A binder for the large-subunit ribosomal protein L7A from Eubacteriales had to cover a surface where hydrophobic side chains lay among lysines and glutamates, across helices, strands and loops. The chemical problem was to bury the nonpolar patches without stranding the charges beside them.

Target sequence: MSGKLPNKKIVGAKQTLKALKQATAKIVYVAKDADKKVTQPIIDLCNEAKVELVIVESMQELGRLCGIDVGASAACILKD

Starting antibody Fv: VH: EVQLQESGPSLVKPSQTLSLTCSVTGDANIHLPWSWIRKFPGNKLEYMGYILLYSGTYYHPSLKSRISITRDTSKNQYYLQLNSVTTEDTATYYCARSLMDYWGQGTSVTVSS VL: DIVLTQSPATLSVTPGDSVSLSCRASQSVYSLLHWYQQKSHESPRLLIKYAKTLASGIPSRFSGSGSGTDFTLSINSVETEDFGMYFCQQLASSPDTFGGGTKLEIK

Predicted complex (target, then binder):
């Protein structure tokens, strides 16, 4: 269903940062209420690599979009 | 490229519901947020909210009791509904994609008796 | 709510001048600040995203700097098409808010 992010995704800040470094991230999501120490390196790399970055309202919402029962600080959709 | 165009009434009476449509041509990527923003007389901008996917919505706290943002992906359209309007809702309304990198042309709405 | 204070309210310049526009936040917004231009009878146009990243299609005479609470939009050698309103927007804390704007006008 289109109420969640696609199956081809990565969930978690460390994994999202890794996908960015590997140039496999298509669209990156960060939660507005997440710890900025966690999200700032992701934001910086998105800007440097010119990867689309979306700010979502909360970790709870991002977790829901990812189809998990807990909050998420970051996630990304992978390139085809 | 993406083009957005707002449509709807230019005049609405107080206590009525304001309903606006954003029509998108080009890539209407559902994985990006689609927003509504308004500009009041005097150049004050207010971020009203967004929709992401089908049901991931965010609303400005001052509006959340009377705002609804929805979409119809088959028509590439996004909708704003604002209930119980007053003259203070008189503004130019814009739809925009993502972090506001694409904007519609804007539609002027006057709320008056 | 985070208040963004833009200064000056109006800046009168001659084409060819270099100018700086200020946006100050009431609390840290980190790097989560965008700049927009709005000319008369037009929609806003994104200039700078995330404090310093030039948006697609924007001339290199525009640049952004700052982090935390103090941000600057710089225009190196103002051109006649640059006159209009400039707004900053923060997306670090809900609700997202905009500054009151700076009018750049010809003198």
């Amino acid at each position: 269903m289109s109420g969640k992010l696609p199956n081809k995704k990565i969930v978690g800040a460390k994994q999202t940062l890794k996908a960015l470094k590997q140039a496999t991230a298509k669209i990156v999501y960060v939660a507005k209420d997440a710890d900025k120490k966690v999200t700032q390196p992701i934001i910086d790399l998105c800007n440097e690599a010119k990867v689309e970055l979306v700010i979502v309202e909360s970790m709870q919402e991002l977790g829901r979009l990812c189809g998990i029962d807990v909050g998420a600080s970051a996630a990304c959709i992978l390139k085809d | 490229e993406v083009q957005l165009q707002e449509s709807g009434p230019s005049l609405v009476k107080p206590s009525q519901t304001l309903s606006l449509t954003c029509s998108v041509t080009g890539d209407a990527n559902i994985h990006l947020p689609w927003s509504w923003i308004r500009k009041f007389p005097g150049n004050k901008l207010e971020y009203m909210g967004y929709i992401l996917l089908y049901s991931g919505t965010y609303y400005h706290p001052s509006l959340k009791s009377r705002i609804s943002i929805t979409r119809d992906t088959s028509k590439n359209q996004y909708y704003l509904q604002l209930n119980s309007v007053t003259t203070e809702d008189t503004a130019t309304y814009y739809c925009a994609r993502s972090l506001m990198d694409y904007w519609g042309q804007g539609t002027s709405v006057t709320v008056s008796s | 709510d985070i208040v963004l204070t833009q200064s000056p309210a109006t800046l009168s310049v001659t084409p060819g001048d270099s100018v700086s526009l200020s946006c100050r936040a009431s609390q840290s917004v980190y790097s989560l600040l965008h700049w927009y231009q709005q000319k008369s009878h037009e929609s806003p146009r994104l200039l700078i995203k995330y404090a310093k990243t030039l948006a697609s299609g924007i001339p290199s005479r525009f640049s952004g700097s700052g982090s935390g609470t103090d941000f600057t939009l710089s225009i190196n050698s103002v051109e006649t098409e640059d006159f209009g309103m400039y707004f900053c927007q923060q997306l670090a804390s809900s609700p997202d808010t905009f500054g009151g704007g700076t009018k750049l006008e010809i003198k």

Residues are numbered sequentially along each chain; the antibody's are marked VH or VL, and the rest belong to the target. All structures and binding outcomes here were computed, not measured.

The starting design, which served as the first lead, laid VH against Pro6, Glu52 and Val54, and VL against Lys32, Lys36 and Asn47.

The first mutant changed VH isoleucine 30 to methionine and VL serine 93 to isoleucine. The former had no steady contact, and the latter grazed Lys32. Predicted binding was essentially unchanged, and the lead stood. VH Met30 only brushed Ser2 and VL Ile93 still grazed Lys32, suggesting peripheral positions.

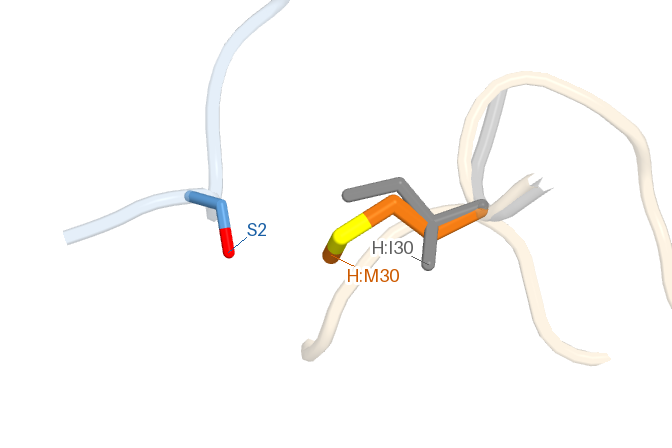
VH isoleucine 30 to methionine beside Ser2, with the old side chain gray, the new one orange and target residues blue. In every panel, a dashed line is a polar contact in that particular model; the text counts only contacts that most of the models share.

Next came VH tyrosine 50 to histidine, VL tyrosine 30 to lysine and VL tyrosine 50 to phenylalanine. These tyrosines had, respectively, skimmed Ile55 to Glu57, rested on Lys36, and lain against Asn47 and Leu53, hydrogen-bonding to the latter's backbone. The mutant scored far below the lead, with no reliable pose. Placing a lysine beside Lys36 or deleting the hydrogen-bonding hydroxyl could each have been costly.

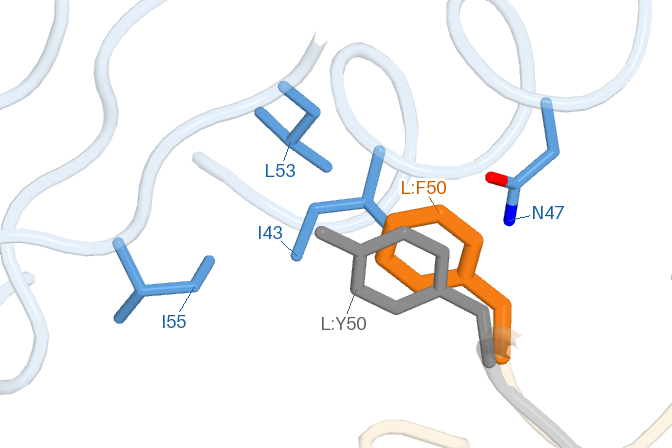
VL tyrosine 50 to phenylalanine, overlaid on the earlier pose near Ile43, Asn47 and Leu53.

VH tyrosine 50 to histidine was then combined with VH leucine 32 to isoleucine and VH proline 33 to lysine. The leucine had touched Ile27 and Glu52, and the proline Val54. This set was predicted to improve binding and became the current lead. VH Ile32 met Glu52 and Val54, VH His50 met Glu57, and VH Lys33 kept Val54 while hydrogen-bonding to the Ile55 backbone. A closer fit along this strand was the likely benefit, though no substitution could be credited alone.

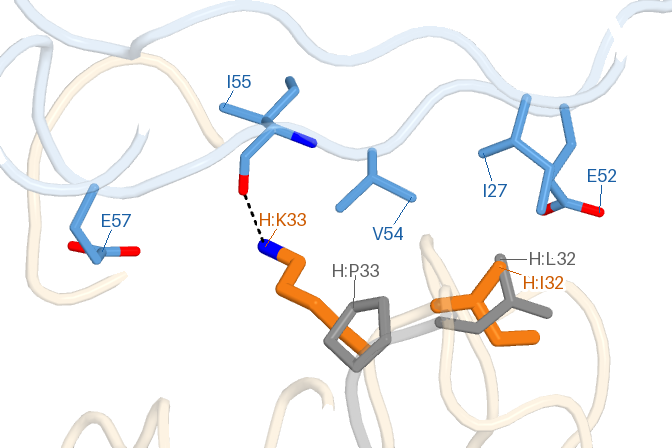
VH leucine 32 to isoleucine and proline 33 to lysine, with Glu52, Val54 and Ile55.

Another mutant took VH tyrosine 54 to arginine and VL tyrosine 50 to arginine, replacing one ring on Ser2 and another on Ile43, Asn47 and Leu53. The predicted loss was large. VH Arg54 found no steady partner, VL Arg50 hydrogen-bonded to Asn47 but left Ile43, and a salt bridge from VH Arg97 to Glu52 disappeared. Flexible cations seemed poor replacements for these packing rings.

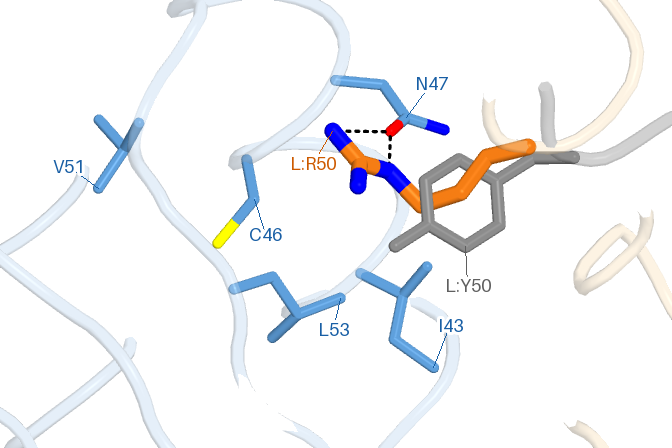
VL tyrosine 50 to arginine among Ile43, Asn47 and Leu53.

VH serine 98 to tyrosine altered a hydrogen-bond partner of Glu52, while VL lysine 49 to leucine altered a framework residue just reaching Asn47. The pair was predicted to bind more weakly. VH Tyr98 lay on Val54 instead of bonding to Glu52, a trade that a new salt bridge from VH Lys33 to Glu57 apparently did not repay.

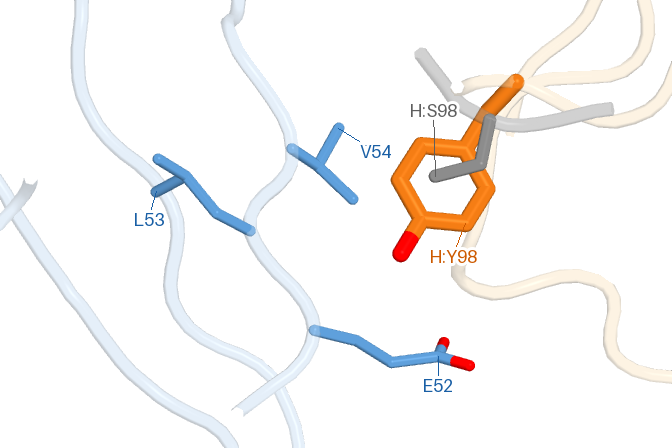
VH serine 98 to tyrosine near Glu52 and Val54.

The following mutant carried VH histidine 31 to tyrosine, VH histidine 50 to tyrosine and VL aspartate 96 to asparagine. VH His31 had packed against Pro6 and Ile77, its backbone bonded to Tyr29; VH His50 had touched Glu57; and VL Asp96 had paired with Lys32. It scored far below the current lead and yielded no dependable pose. Neutralizing the partner of Lys32 was one plausible cause.

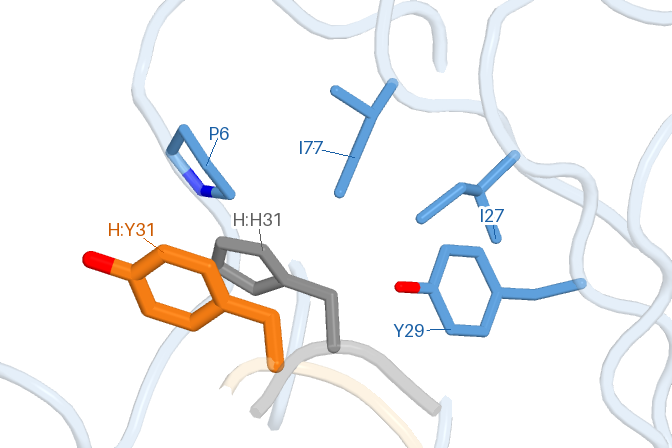
VH histidine 31 to tyrosine, overlaid on the earlier pose near Pro6, Tyr29 and Ile77.

VH leucine 52 to phenylalanine was paired with VL tyrosine 30 to alanine. The leucine had lightly touched Val54, Val56 and Leu65, and the tyrosine had covered Lys36. Together they were predicted to impair binding severely. VH Phe52 reached Tyr29 and Leu65, but VL Ala30 held no contact. Uncovering the lysine's aliphatic stem, or crowding by the new ring, may have been responsible.

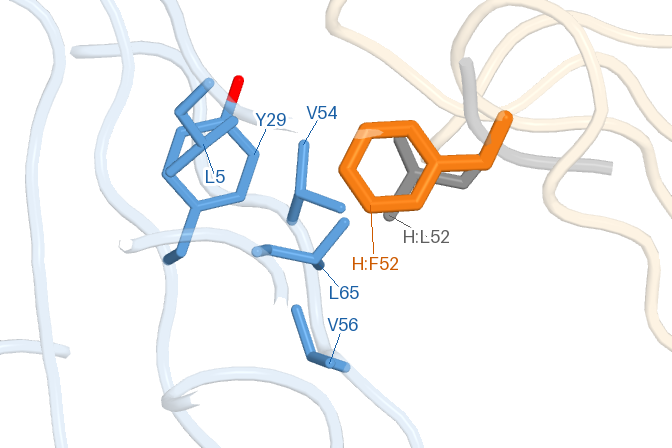
VH leucine 52 to phenylalanine near Tyr29, Val56 and Leu65.

Then came VH glycine 56 to phenylalanine, at a position without steady contact, and VL threonine 53 to valine, at one hydrogen-bonded to Asn47. The result was a predicted gain, and both substitutions were carried forward. VH Phe56 lay across Glu61, Arg64 and Leu65, and VH Leu52 and Leu53 also settled on Leu65. VL Val53 touched Asn47 without the bond. The new hydrophobic cluster probably outweighed that loss.

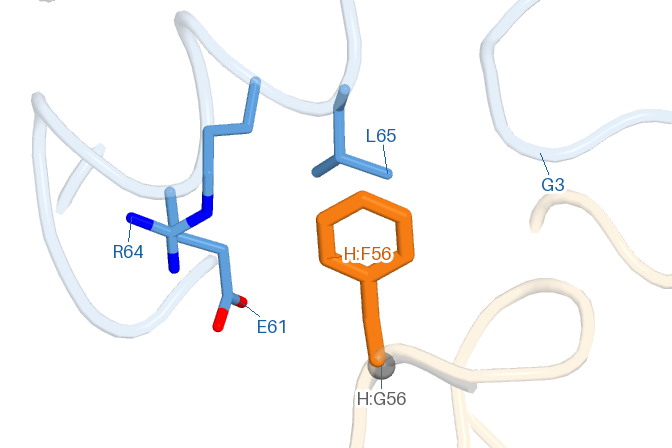
VH glycine 56 to phenylalanine with Glu61, Arg64 and Leu65.

A further mutant changed VH arginine 97 to tyrosine, VL leucine 91 to tryptophan and VL serine 94 to leucine. The arginine had paired with Glu52, the leucine had skirted Lys32 and Ile55, and the serine had hydrogen-bonded to Lys32 and Glu57. Predicted binding fell steeply, and no pose was trustworthy. Three target charges had presumably lost polar partners at once.

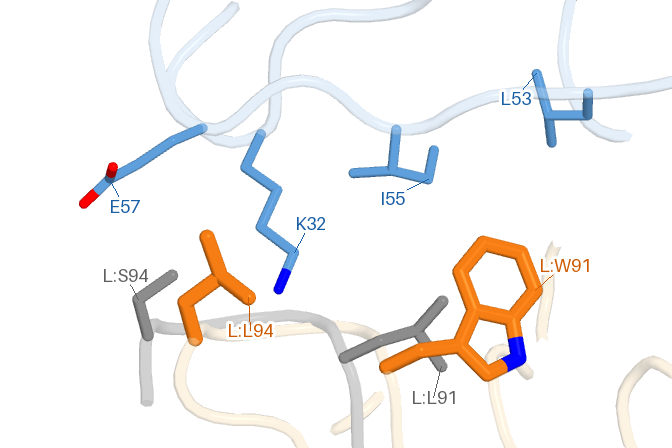
VL leucine 91 to tryptophan and serine 94 to leucine near Lys32, Ile55 and Glu57.

VH histidine 31 to tyrosine, at the contact with Pro6, Tyr29 and Ile77, returned alongside VH methionine 100 to leucine, which lay off the interface. This mutant was predicted to bind more tightly and became the current lead. VH Tyr31 kept the histidine's contacts and added Leu5, while VH Leu100 made none. The larger ring probably covered the nonpolar patch better, although an indirect contribution from the leucine remained possible. The tyrosine's earlier poor showing thus likely reflected its companions.

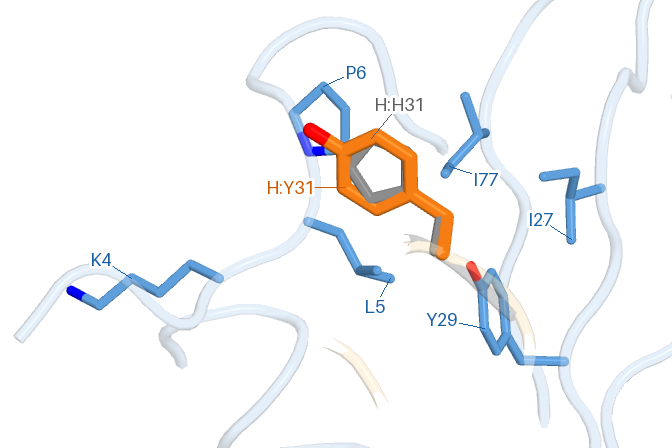
VH histidine 31 to tyrosine with Leu5, Pro6, Tyr29 and Ile77.

VH leucine 52 to tyrosine, VH tyrosine 58 to arginine and VL aspartate 96 to asparagine replaced residues touching Leu65, Glu57 and Lys32, respectively. The mutant scored far below the current lead, its pose uncertain. It repeated two features of earlier predicted losses, a ring at VH 52 and a neutral VL 96, without separating them.

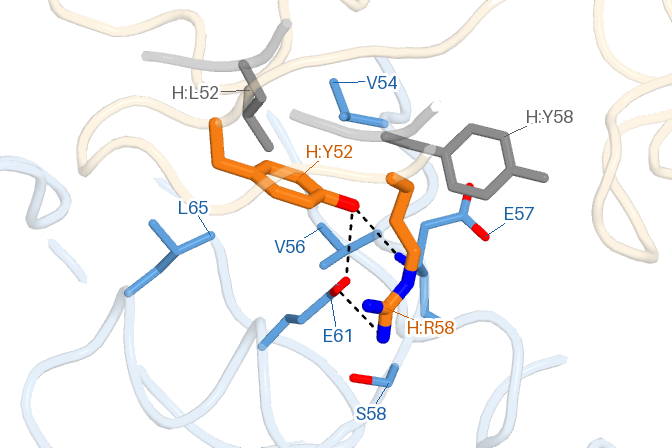
VH leucine 52 to tyrosine and tyrosine 58 to arginine near Glu57, Glu61 and Leu65.

VH tyrosine 31 to threonine altered the ring on Leu5, Pro6 and Ile77, and VL valine 53 to lysine a residue by now only grazing Asn47. A large predicted loss followed. Yet VH Thr31 kept the same partners, VL Lys53 packed against Asn47, and VH Asp101 no longer crowded the like-charged Glu52. The contacts did not explain the result.

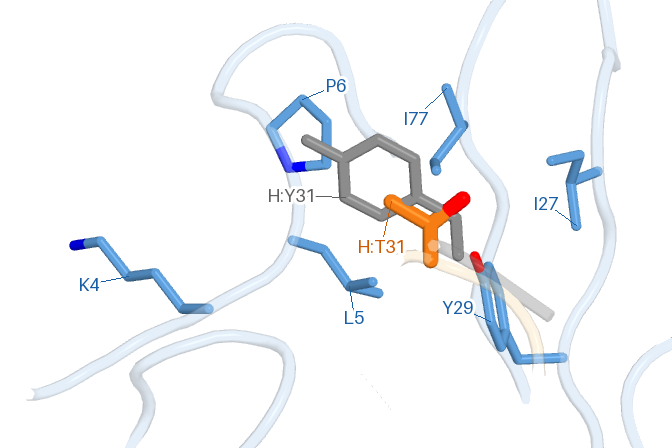
VH tyrosine 31 to threonine with Leu5, Pro6, Tyr29 and Ile77.

The same ring was changed in VH tyrosine 31 to glutamate, together with VH tyrosine 54 to serine and VL leucine 32 to tryptophan. VH Tyr54 had rested on Met1 and Ser2, and VL Leu32 had brushed Lys36, Ile43 and Ile55. Binding was predicted to be much weaker. VL Trp32 packed against those three residues and Lys32, but the pose shifted, VH Glu31 lost contact and VH Phe56 left Leu65. Either the bulky indole or the shedding of two rings could have displaced VH.

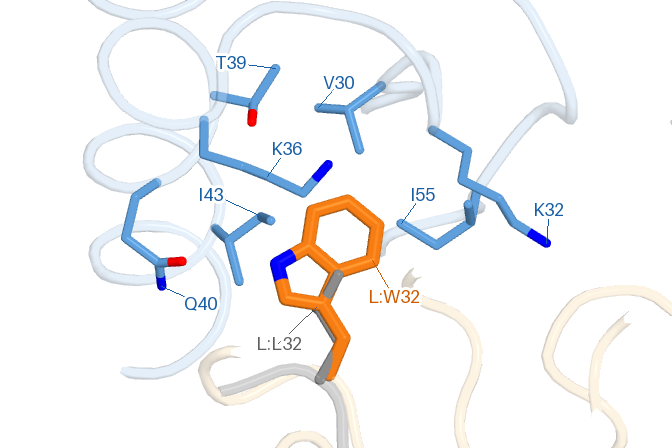
VL leucine 32 to tryptophan among Lys32, Lys36, Ile43 and Ile55.

VH tyrosine 31 to leucine came with VL serine 31 to arginine, where the serine had skimmed Gln40, and VL serine 94 to aspartate, where it had bridged Lys32 and Glu57. This combination scored far below the current lead. VH Leu31 touched Pro6 and Ile27 but gave up Leu5 and Ile77. VL Arg31 paired with Asp44 and VL Asp94 with Lys32, but the aspartate also sat near Glu57. Repulsion and reduced packing may have outweighed both salt bridges.

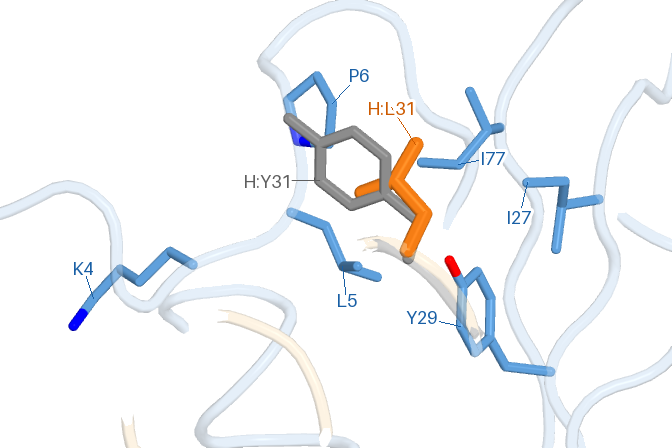
VH tyrosine 31 to leucine near Leu5, Pro6, Ile27 and Ile77.

Within VL, valine 53 to tyrosine, alanine 92 to tryptophan and serine 93 to glutamine enlarged residues that had scarcely reached Asn47 (the valine) or Lys32 (the other two). The mutant scored level with the current lead, which was retained. VL Tyr53 hydrogen-bonded to Asp44 and VL Trp92 leaned on Lys36, but such contacts, probably at the exposed rim, seemed to add little.

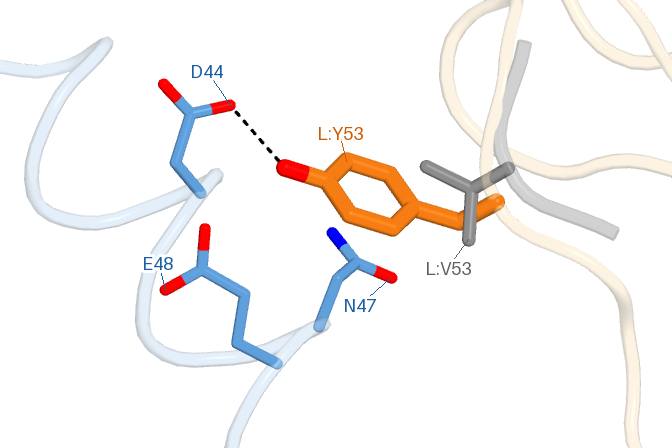
VL valine 53 to tyrosine beside Asp44 and Asn47.

Within VH, lysine 33 to tyrosine, phenylalanine 56 to tyrosine and leucine 99 to aspartate were combined. The lysine had engaged Val54 and Ile55, the phenylalanine Glu61, Arg64 and Leu65, and the leucine, faintly, Leu53 and Ile55. The outcome was a predicted loss. VH Tyr33 kept the backbone bond, and VH Tyr56 bonded to Glu61 but left Arg64. VH Asp99 put another negative charge near Glu52, a likely penalty.

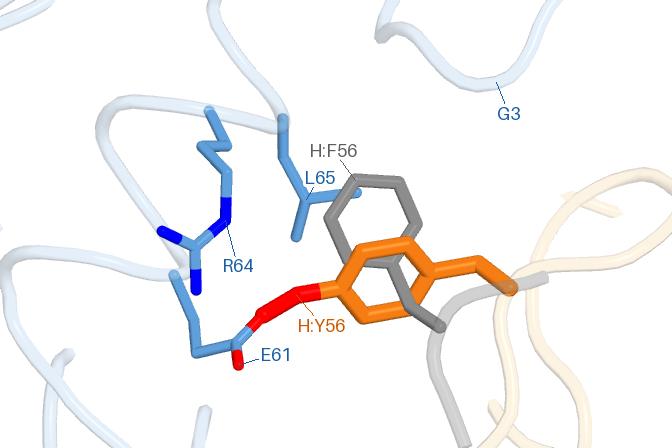
VH phenylalanine 56 to tyrosine with Glu61, Arg64 and Leu65.

VH tyrosine 31 to glycine and VL aspartate 96 to proline replaced the ring on Leu5, Pro6 and Ile77 and the partner of Lys32. They were predicted to impair binding greatly, leaving no credible pose. Removing a packing contact and a salt bridge together was the probable cause, perhaps compounded by altered loop shapes.

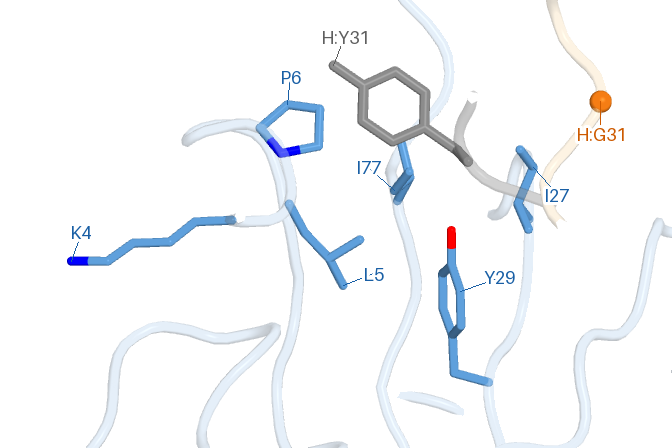
VH tyrosine 31 to glycine, overlaid on the earlier pose near Leu5, Pro6 and Ile77.

The best design therefore carried VH Tyr31, Ile32, Lys33, His50, Phe56 and Leu100, with VL Val53. It scored far above the starting design, and its interface was modelled with confidence.

Final sequence: VH: EVQLQESGPSLVKPSQTLSLTCSVTGDANIYIKWSWIRKFPGNKLEYMGHILLYSFTYYHPSLKSRISITRDTSKNQYYLQLNSVTTEDTATYYCARSLLDYWGQGTSVTVSS VL: DIVLTQSPATLSVTPGDSVSLSCRASQSVYSLLHWYQQKSHESPRLLIKYAKVLASGIPSRFSGSGSGTDFTLSINSVETEDFGMYFCQQLASSPDTFGGGTKLEIK

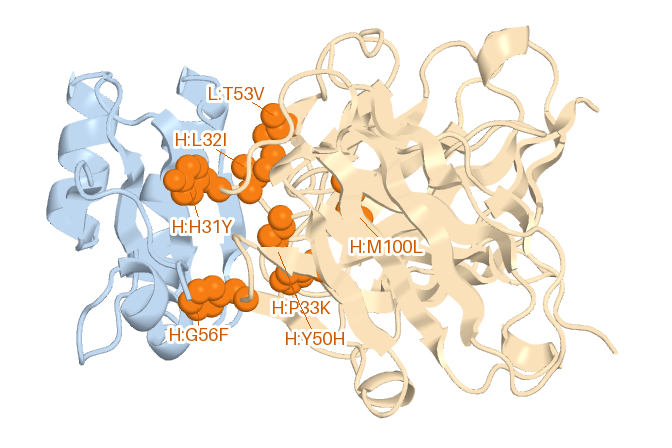
The final complex, with the target pale blue, the binder pale orange and side chains that differ from the start as orange spheres.

Although substitutions were never tested singly, the predictions favored aromatic rings on the target's nonpolar patches: VH Tyr31 on Leu5, Pro6 and Ile77, VH Phe56 with neighboring leucines on Leu65, and VL Tyr50 on Ile43 and Leu53. They also favored retaining VH Tyr54 at the amino terminus and VL Tyr30 on Lys36, with VH Ile32 and Lys33 fitted against the Val54 strand. Target charges were best met by polar partners: VH Arg97 and Ser98 for Glu52, VL Asp96 for Lys32, and a neutral VL Ser94 between Lys32 and Glu57. The predictions argued against adding acids near Glu52 or Glu57, placing a ring at VH 52, giving up the ring at VH 31, or removing the charge at VL 96.